# Nanobody design against a bacterial N-acetyltransferase domain-containing protein

Target sequence: MSPKTREAAEKGLPNALFTVTLYDKDRLIGMGRVIGDGGTVFQIVDIAVLKSYQGQGYGSLIMEHIMQYIKGVAVESTYVSLIADYPADKLYTKFGFIPTEPDSGGMYIKY

Starting nanobody: EVQLQASGGGFVQPGGSLRLSCAASGATVSTNTVGWFRQAPGKEREFVSAIISVIGVIHYYADSVKGRFTISRDNSKNTVYLQMNSLRAEDTATYYCAWLVYNPRRGGRLYWGQGTQVTVSS

The site on this bacterial protein combines a strand (Val20 to Asp24), a helix (Tyr58 to Gln68) and their adjoining loops. Initially, the nanobody's CDR3 pairs with the strand, CDR1 and CDR2 rest on the helix, and the framework meets the target around Gln56.

All structures and outcomes here come from computational prediction of the interface, not from experiment. Residues are numbered sequentially along each chain, without an antibody numbering scheme. Each trial mutates the nanobody and is compared with the working design, the best one so far.

## CDR2 and the helix

Val54→Leu gives a large predicted loss. Valine sits among target Phe18, His65, Gln68 and Tyr69, with its backbone hydrogen-bonded to Gln68. The variant cannot be placed reliably, so one can only infer that the longer leucine fits poorly in this binding orientation.

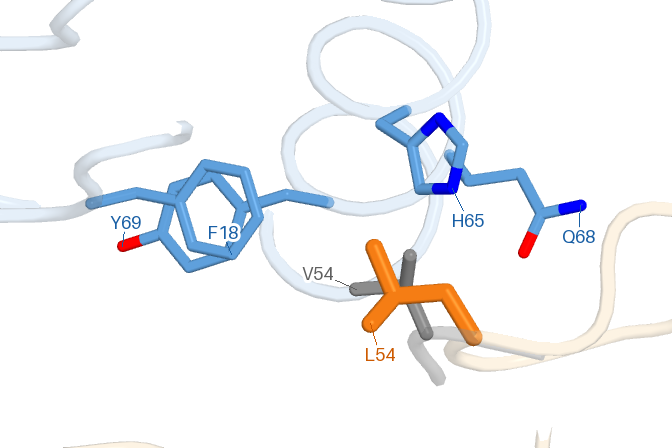
Val54→Leu near target Phe18, His65, Gln68 and Tyr69, with the old side chain gray, the new one orange and target residues blue. Each close-up shows one of several predicted models, with close polar atoms joined by dashes; the text counts only contacts that most of the models share.

With Val54→Ser and Ile55→Asp, the modelled interaction gets weaker. Ile55 normally lies against target Tyr69 and Gly72, extending the nonpolar contact that Val54 makes. Small polar replacements probably cover this surface less well, but the variant's position is uncertain and neither mutation can be singled out.

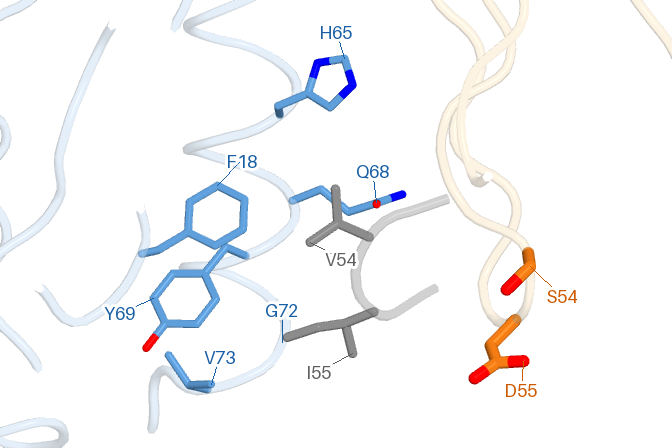
Val54→Ser and Ile55→Asp, overlaid on the earlier pose, near target His65, Gln68, Tyr69 and Gly72.

## CDR2 and CDR3 across helix and strand

Combining Val57→Ile with Gly107→Leu is predicted to impair binding. Val57 only grazes target Gln68, and Gly107 only grazes target Thr21. The larger side chains yield no dependable model of the complex, and such slight original contacts do not explain the loss.

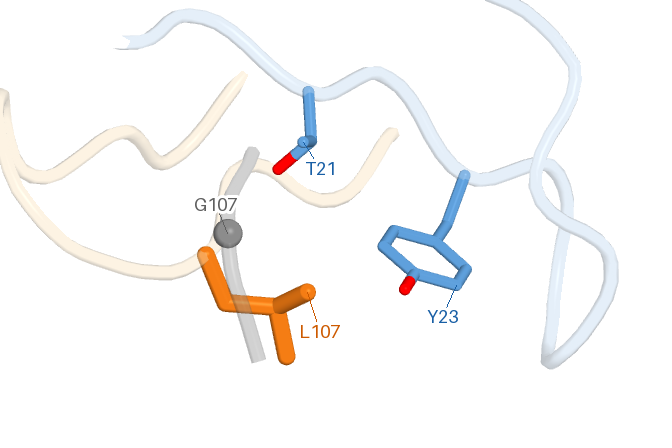
Gly107→Leu beside target Thr21 and Tyr23.

Gly56→Lys with Gly107→Met also brings a predicted loss. The backbone of Gly56 hydrogen-bonds to target Gln68, while the variant has no settled placement. Glycine allows backbone turns that other residues resist, so either replacement could strain its loop. This trial and the previous one both replace Gly107, though neither isolates it.

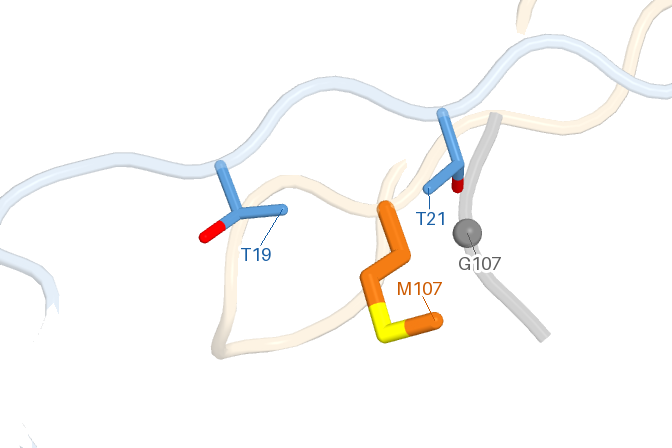
Gly107→Met beside target Thr19 and Thr21.

Ile55→Gln and Leu100→Arg together make the modelled interaction much weaker. Leu100, in CDR3, touches target Leu22 and His65, spanning strand and helix. Putting a charge there may be costly, as may losing the isoleucine's contact with target Tyr69. With no reliable pose, the causes cannot be separated.

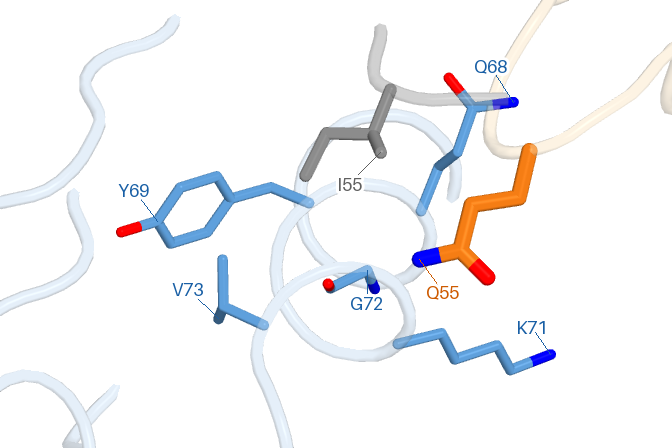
Ile55→Gln, overlaid on the earlier pose, near target Gln68, Tyr69 and Gly72.

The pair Ile55→Ser and Leu110→Ala produces a large predicted loss. Leu110 pairs its backbone with target Tyr23 and leans its side chain on target Tyr58. Both mutations trim hydrophobic side chains that touch the target, which may be why no convincing complex emerges.

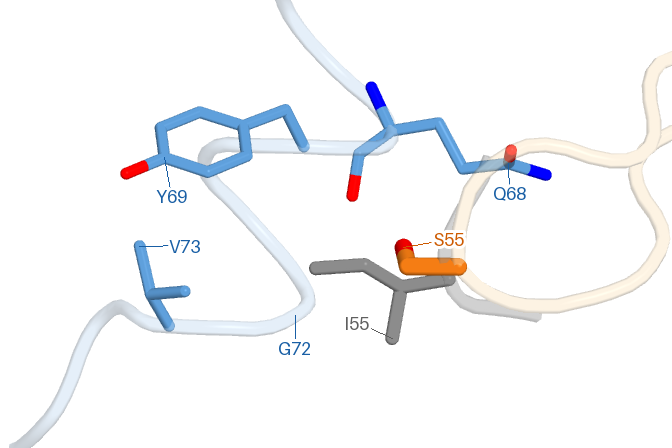
Ile55→Ser, overlaid on the earlier pose, near target Gln68, Tyr69 and Gly72.

Leu100→Val alone is predicted to impair binding severely. Valine is still hydrophobic, but it is shorter and branches next to the backbone. The variant's orientation is unresolved; plausibly, valine cannot reproduce the leucine's fit against target Leu22 and His65.

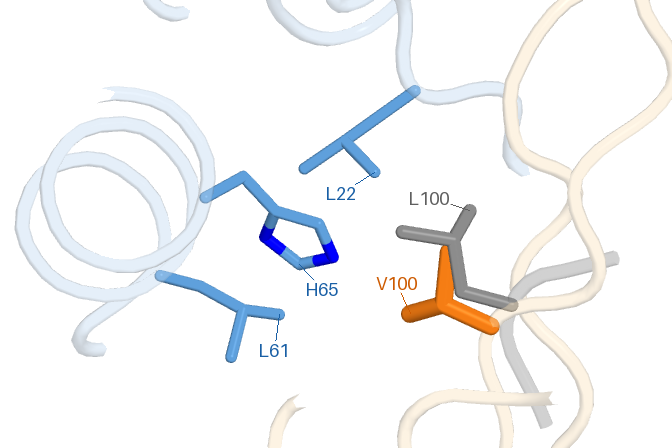
Leu100→Val near target Leu22, Leu61 and His65.

Gly108→Tyr gives a predicted gain and enters the working design. Tyrosine keeps the glycine's backbone pairing with target Thr21 and Tyr23, and adds a ring against target Val20 and His65. A further backbone bond to Thr21 now comes from nanobody Arg106 instead of position 108, and Leu100 reaches target Leu61. The ring probably fills space between strand and helix that glycine leaves empty.

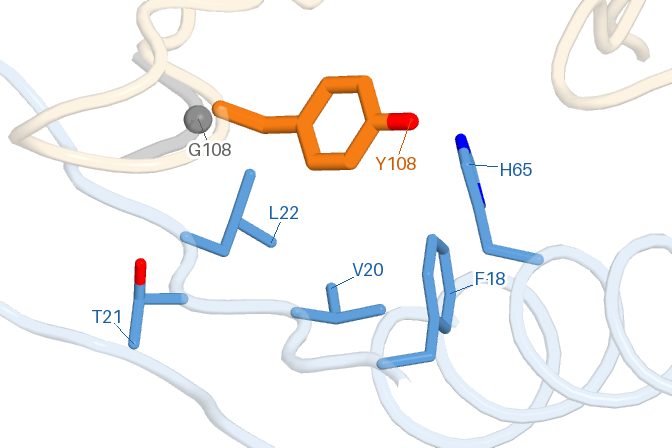
Gly108→Tyr among target Val20, Thr21, Leu22 and His65.

## CDR1 and the start of the helix

With Thr33→Tyr, the modelled interaction gets stronger, and the mutation is carried forward. Threonine touches and hydrogen-bonds to target His65. Tyrosine instead lies on target Tyr58 and Leu61 and bonds to the backbone of target Gln56, a suitable role for a hydrophobic ring with a polar tip.

The whole nanobody also shifts. Its Arg45 gains a salt bridge to target Asp24, Phe37 leaves target Tyr58, and Phe47 trades its backbone bond to target Gln56 for packing. The gain may reflect this new seating as well as the ring itself.

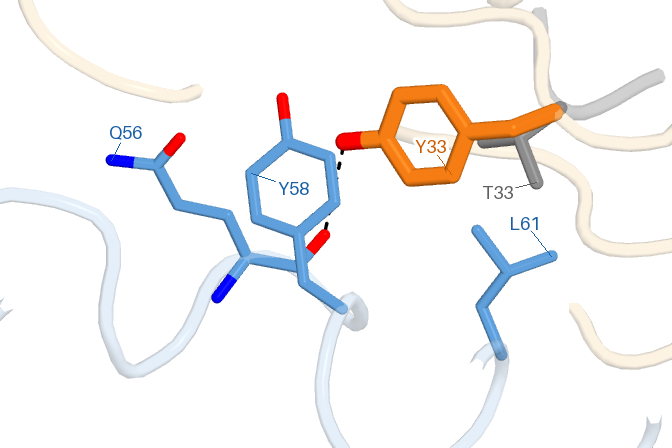
Thr33→Tyr near target Gln56, Tyr58 and Leu61, with the old binder overlaid on the new pose.

## Charged and nonpolar contacts along the helix and strand

Ile55→Arg with Arg109→Leu is predicted to improve binding, and both join the working design. In the shifted pose, Ile55 touches target Glu64, Met67 and Gln68, with a backbone bond to Glu64. Arginine preserves all this and adds a salt bridge to Glu64. Leu109 rests on target Tyr23, which Arg109 only brushes. Elsewhere, nanobody Arg106 gains a bond to the backbone of target Lys25, while Arg45 loses its salt bridge. Either mutation could account for the gain.

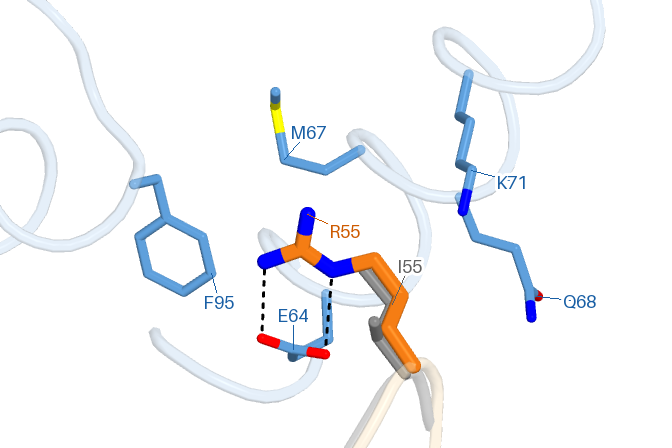
Ile55→Arg near target Glu64, Met67 and Gln68.

Arg55→His results in a predicted loss. Histidine makes only marginal contact with target Glu64, giving up the salt bridge, the backbone bond and the packing on target Met67 and Gln68. Being shorter and mostly uncharged, it appears to lack the reach and charge that suit this spot.

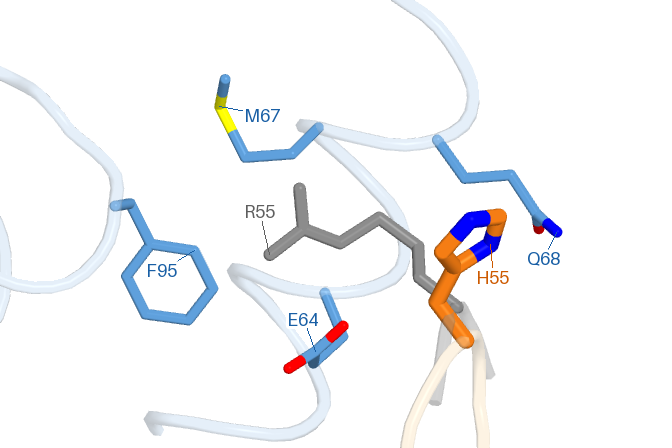
Arg55→His near target Glu64, Met67 and Gln68.

The modelled interaction gets far weaker with Ala50→Asp and Tyr108→Gly, and no trustworthy pose remains. The reversion removes a ring that now touches target Val20, Leu22 and His65. The aspartate adds a charge where alanine just grazes target Gln56. Losing the ring is a plausible cause, given its earlier benefit, but the aspartate may contribute.

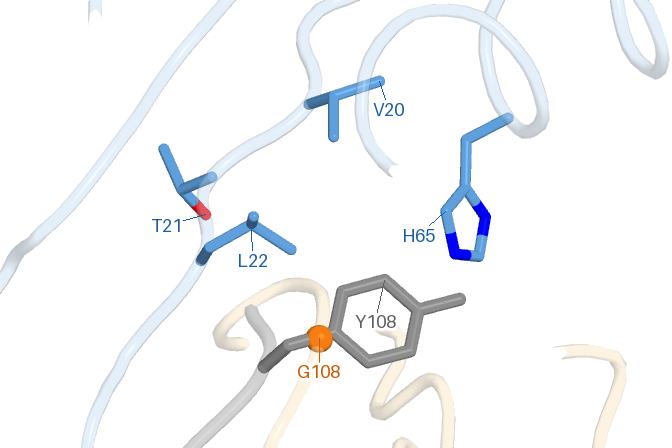
Tyr108→Gly near target Val20, Thr21, Leu22 and His65.

Ile52→Arg plus Leu109→Phe leads to a large predicted loss. Arg52 keeps the isoleucine's contact with target Ser60 and Leu61 and forms a salt bridge to target Glu64, but leaves target Gly57. Phe109 touches target Tyr23, as leucine does. Nanobody Asn32 and Val54 lose target His65, while CDR3 gains contacts with the helix. These exchanges do not clearly explain the size of the loss, but a new salt bridge is evidently no guarantee of a gain.

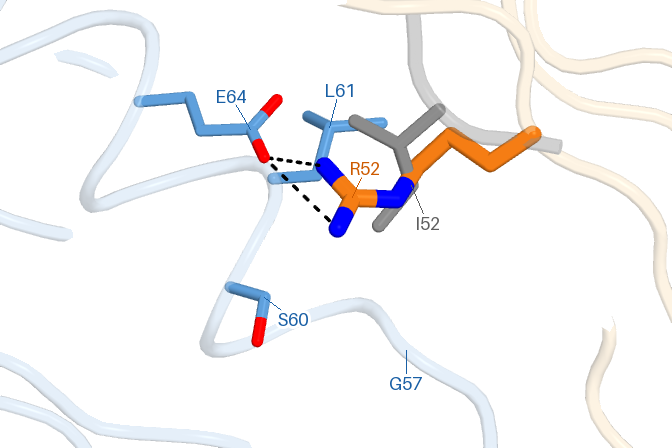
Ile52→Arg near target Gly57, Ser60, Leu61 and Glu64.

## The CDR loops around the shared interface

Asn32→Tyr with Tyr33→Ala is predicted to impair binding greatly, leaving the complex poorly defined. Asn32 touches target His65, while Tyr33 covers target Gly57, Tyr58 and Leu61 and bonds to the backbone of Gln56. Alanine cannot do that job, and a ring one position earlier apparently does not compensate, or may itself interfere.

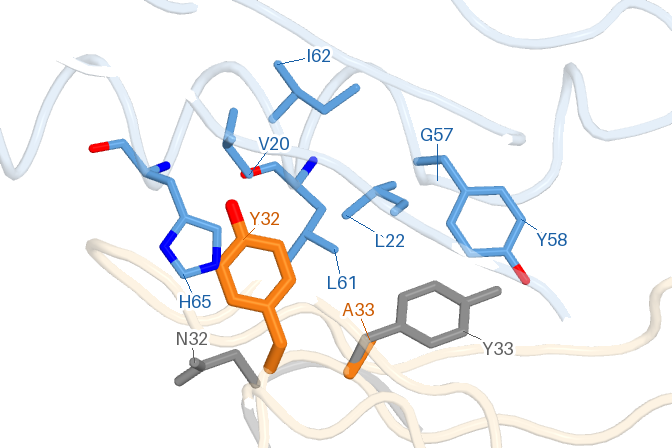
Tyr33→Ala and Asn32→Tyr, overlaid on the earlier pose, near target Gly57, Tyr58, Leu61 and His65.

Val54→Leu, tried on the current working design, leaves predicted binding about the same and is not kept. Both side chains touch target Glu64, His65 and Gln68. In the first trial, this position also faced target Phe18 and Tyr69. The shifted pose may leave more room, so a mutation's effect can depend on the design that carries it.

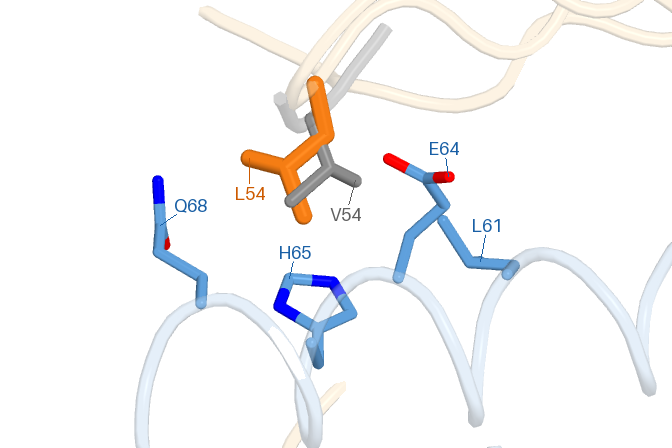
Val54→Leu near target Glu64, His65 and Gln68.

Together, Ile52→Ser and Leu100→Val cause a large predicted loss. Serine swaps the isoleucine's packing on target Gly57, Ser60 and Leu61 for a hydrogen bond to target Glu64. Position 100 moves from target Tyr58 to Leu22 and Leu61. Nanobody Arg55 loses both its salt bridge and its backbone bond to Glu64, and new hydrogen bonds from Tyr60 and Tyr108 apparently do not make up for the losses. Both mutations are suspect, although Val100 also fared badly alone in the original design.

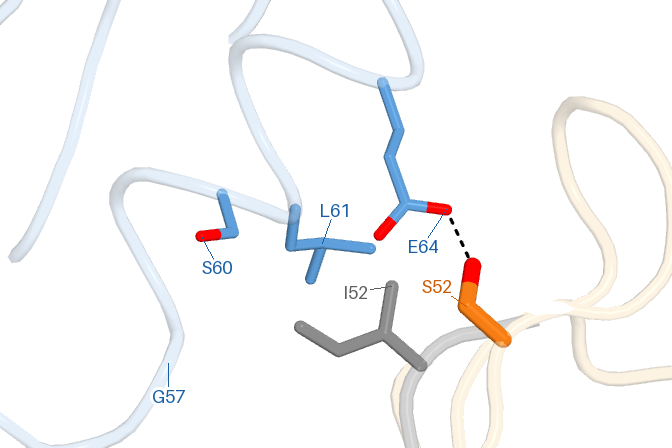
Ile52→Ser near target Gly57, Ser60, Leu61 and Glu64.

Arg106→Thr makes essentially no predicted difference, so arginine stays. Threonine retains the backbone bond to target Thr21 and the contact with target Tyr23. It drops the salt bridge to target Asp26 and the bond to the backbone of target Lys25. These polar links may add little because water competes for them at the rim of the site.

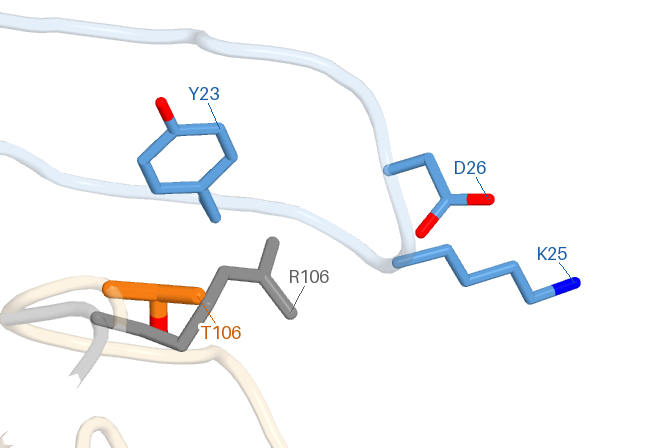
Arg106→Thr near target Tyr23, Lys25 and Asp26.

With Val54→Gln and Tyr108→Arg, the modelled interaction becomes much weaker. Gln54 makes no consistent contact, whereas valine sits on target Glu64, His65 and Gln68. Arg108 keeps the strand pairing and touches target Leu22, but loses target Val20 and His65. Backbone pairing thus seems insufficient without the surrounding packing, though the mutations' separate effects are unknown.

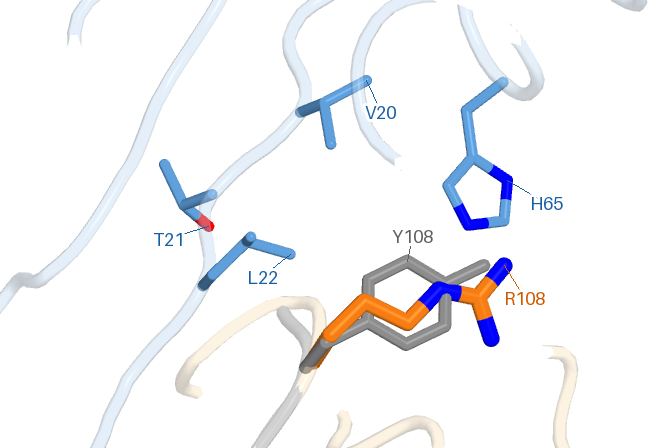
Tyr108→Arg near target Val20, Thr21, Leu22 and His65.

## What the predictions favor at this site

The best design overall carries Thr33→Tyr, Ile55→Arg, Gly108→Tyr and Arg109→Leu. It is predicted to bind far better than the starting nanobody, with moderate confidence in its modelled interface.

Final nanobody: EVQLQASGGGFVQPGGSLRLSCAASGATVSTNYVGWFRQAPGKEREFVSAIISVRGVIHYYADSVKGRFTISRDNSKNTVYLQMNSLRAEDTATYYCAWLVYNPRRGYLLYWGQGTQVTVSS

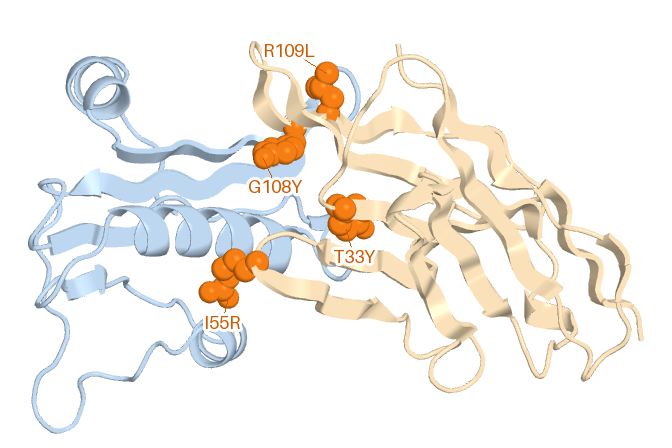
The final complex, with the target pale blue, the nanobody pale orange and side chains that differ from the start as orange spheres.

The predictions favor a binder that pairs its backbone with target Thr21 and Tyr23, through positions 108 and 110, and fills the nearby surface with rings. Tyr108 against target Val20, Leu22 and His65 and Tyr33 against target Tyr58 and Leu61 have the clearest support, since each gives a predicted gain alone.

Along the helix, the models prefer arginine to histidine at position 55, where its long, positive side chain meets target Glu64. They favor keeping hydrophobic Ile52, Leu100 and Leu110, with valine or, in the final pose, leucine at 54. Leu109 lies on target Tyr23, though its own contribution is untested. Position 106 tolerates losing its charge.

The predictions argue against shortening Leu100, removing either added tyrosine, or trading nonpolar packing for isolated polar bonds. Replacing Gly56 or Gly107 also looks risky, although that evidence, like much of the case for the hydrophobic positions, comes from paired mutations.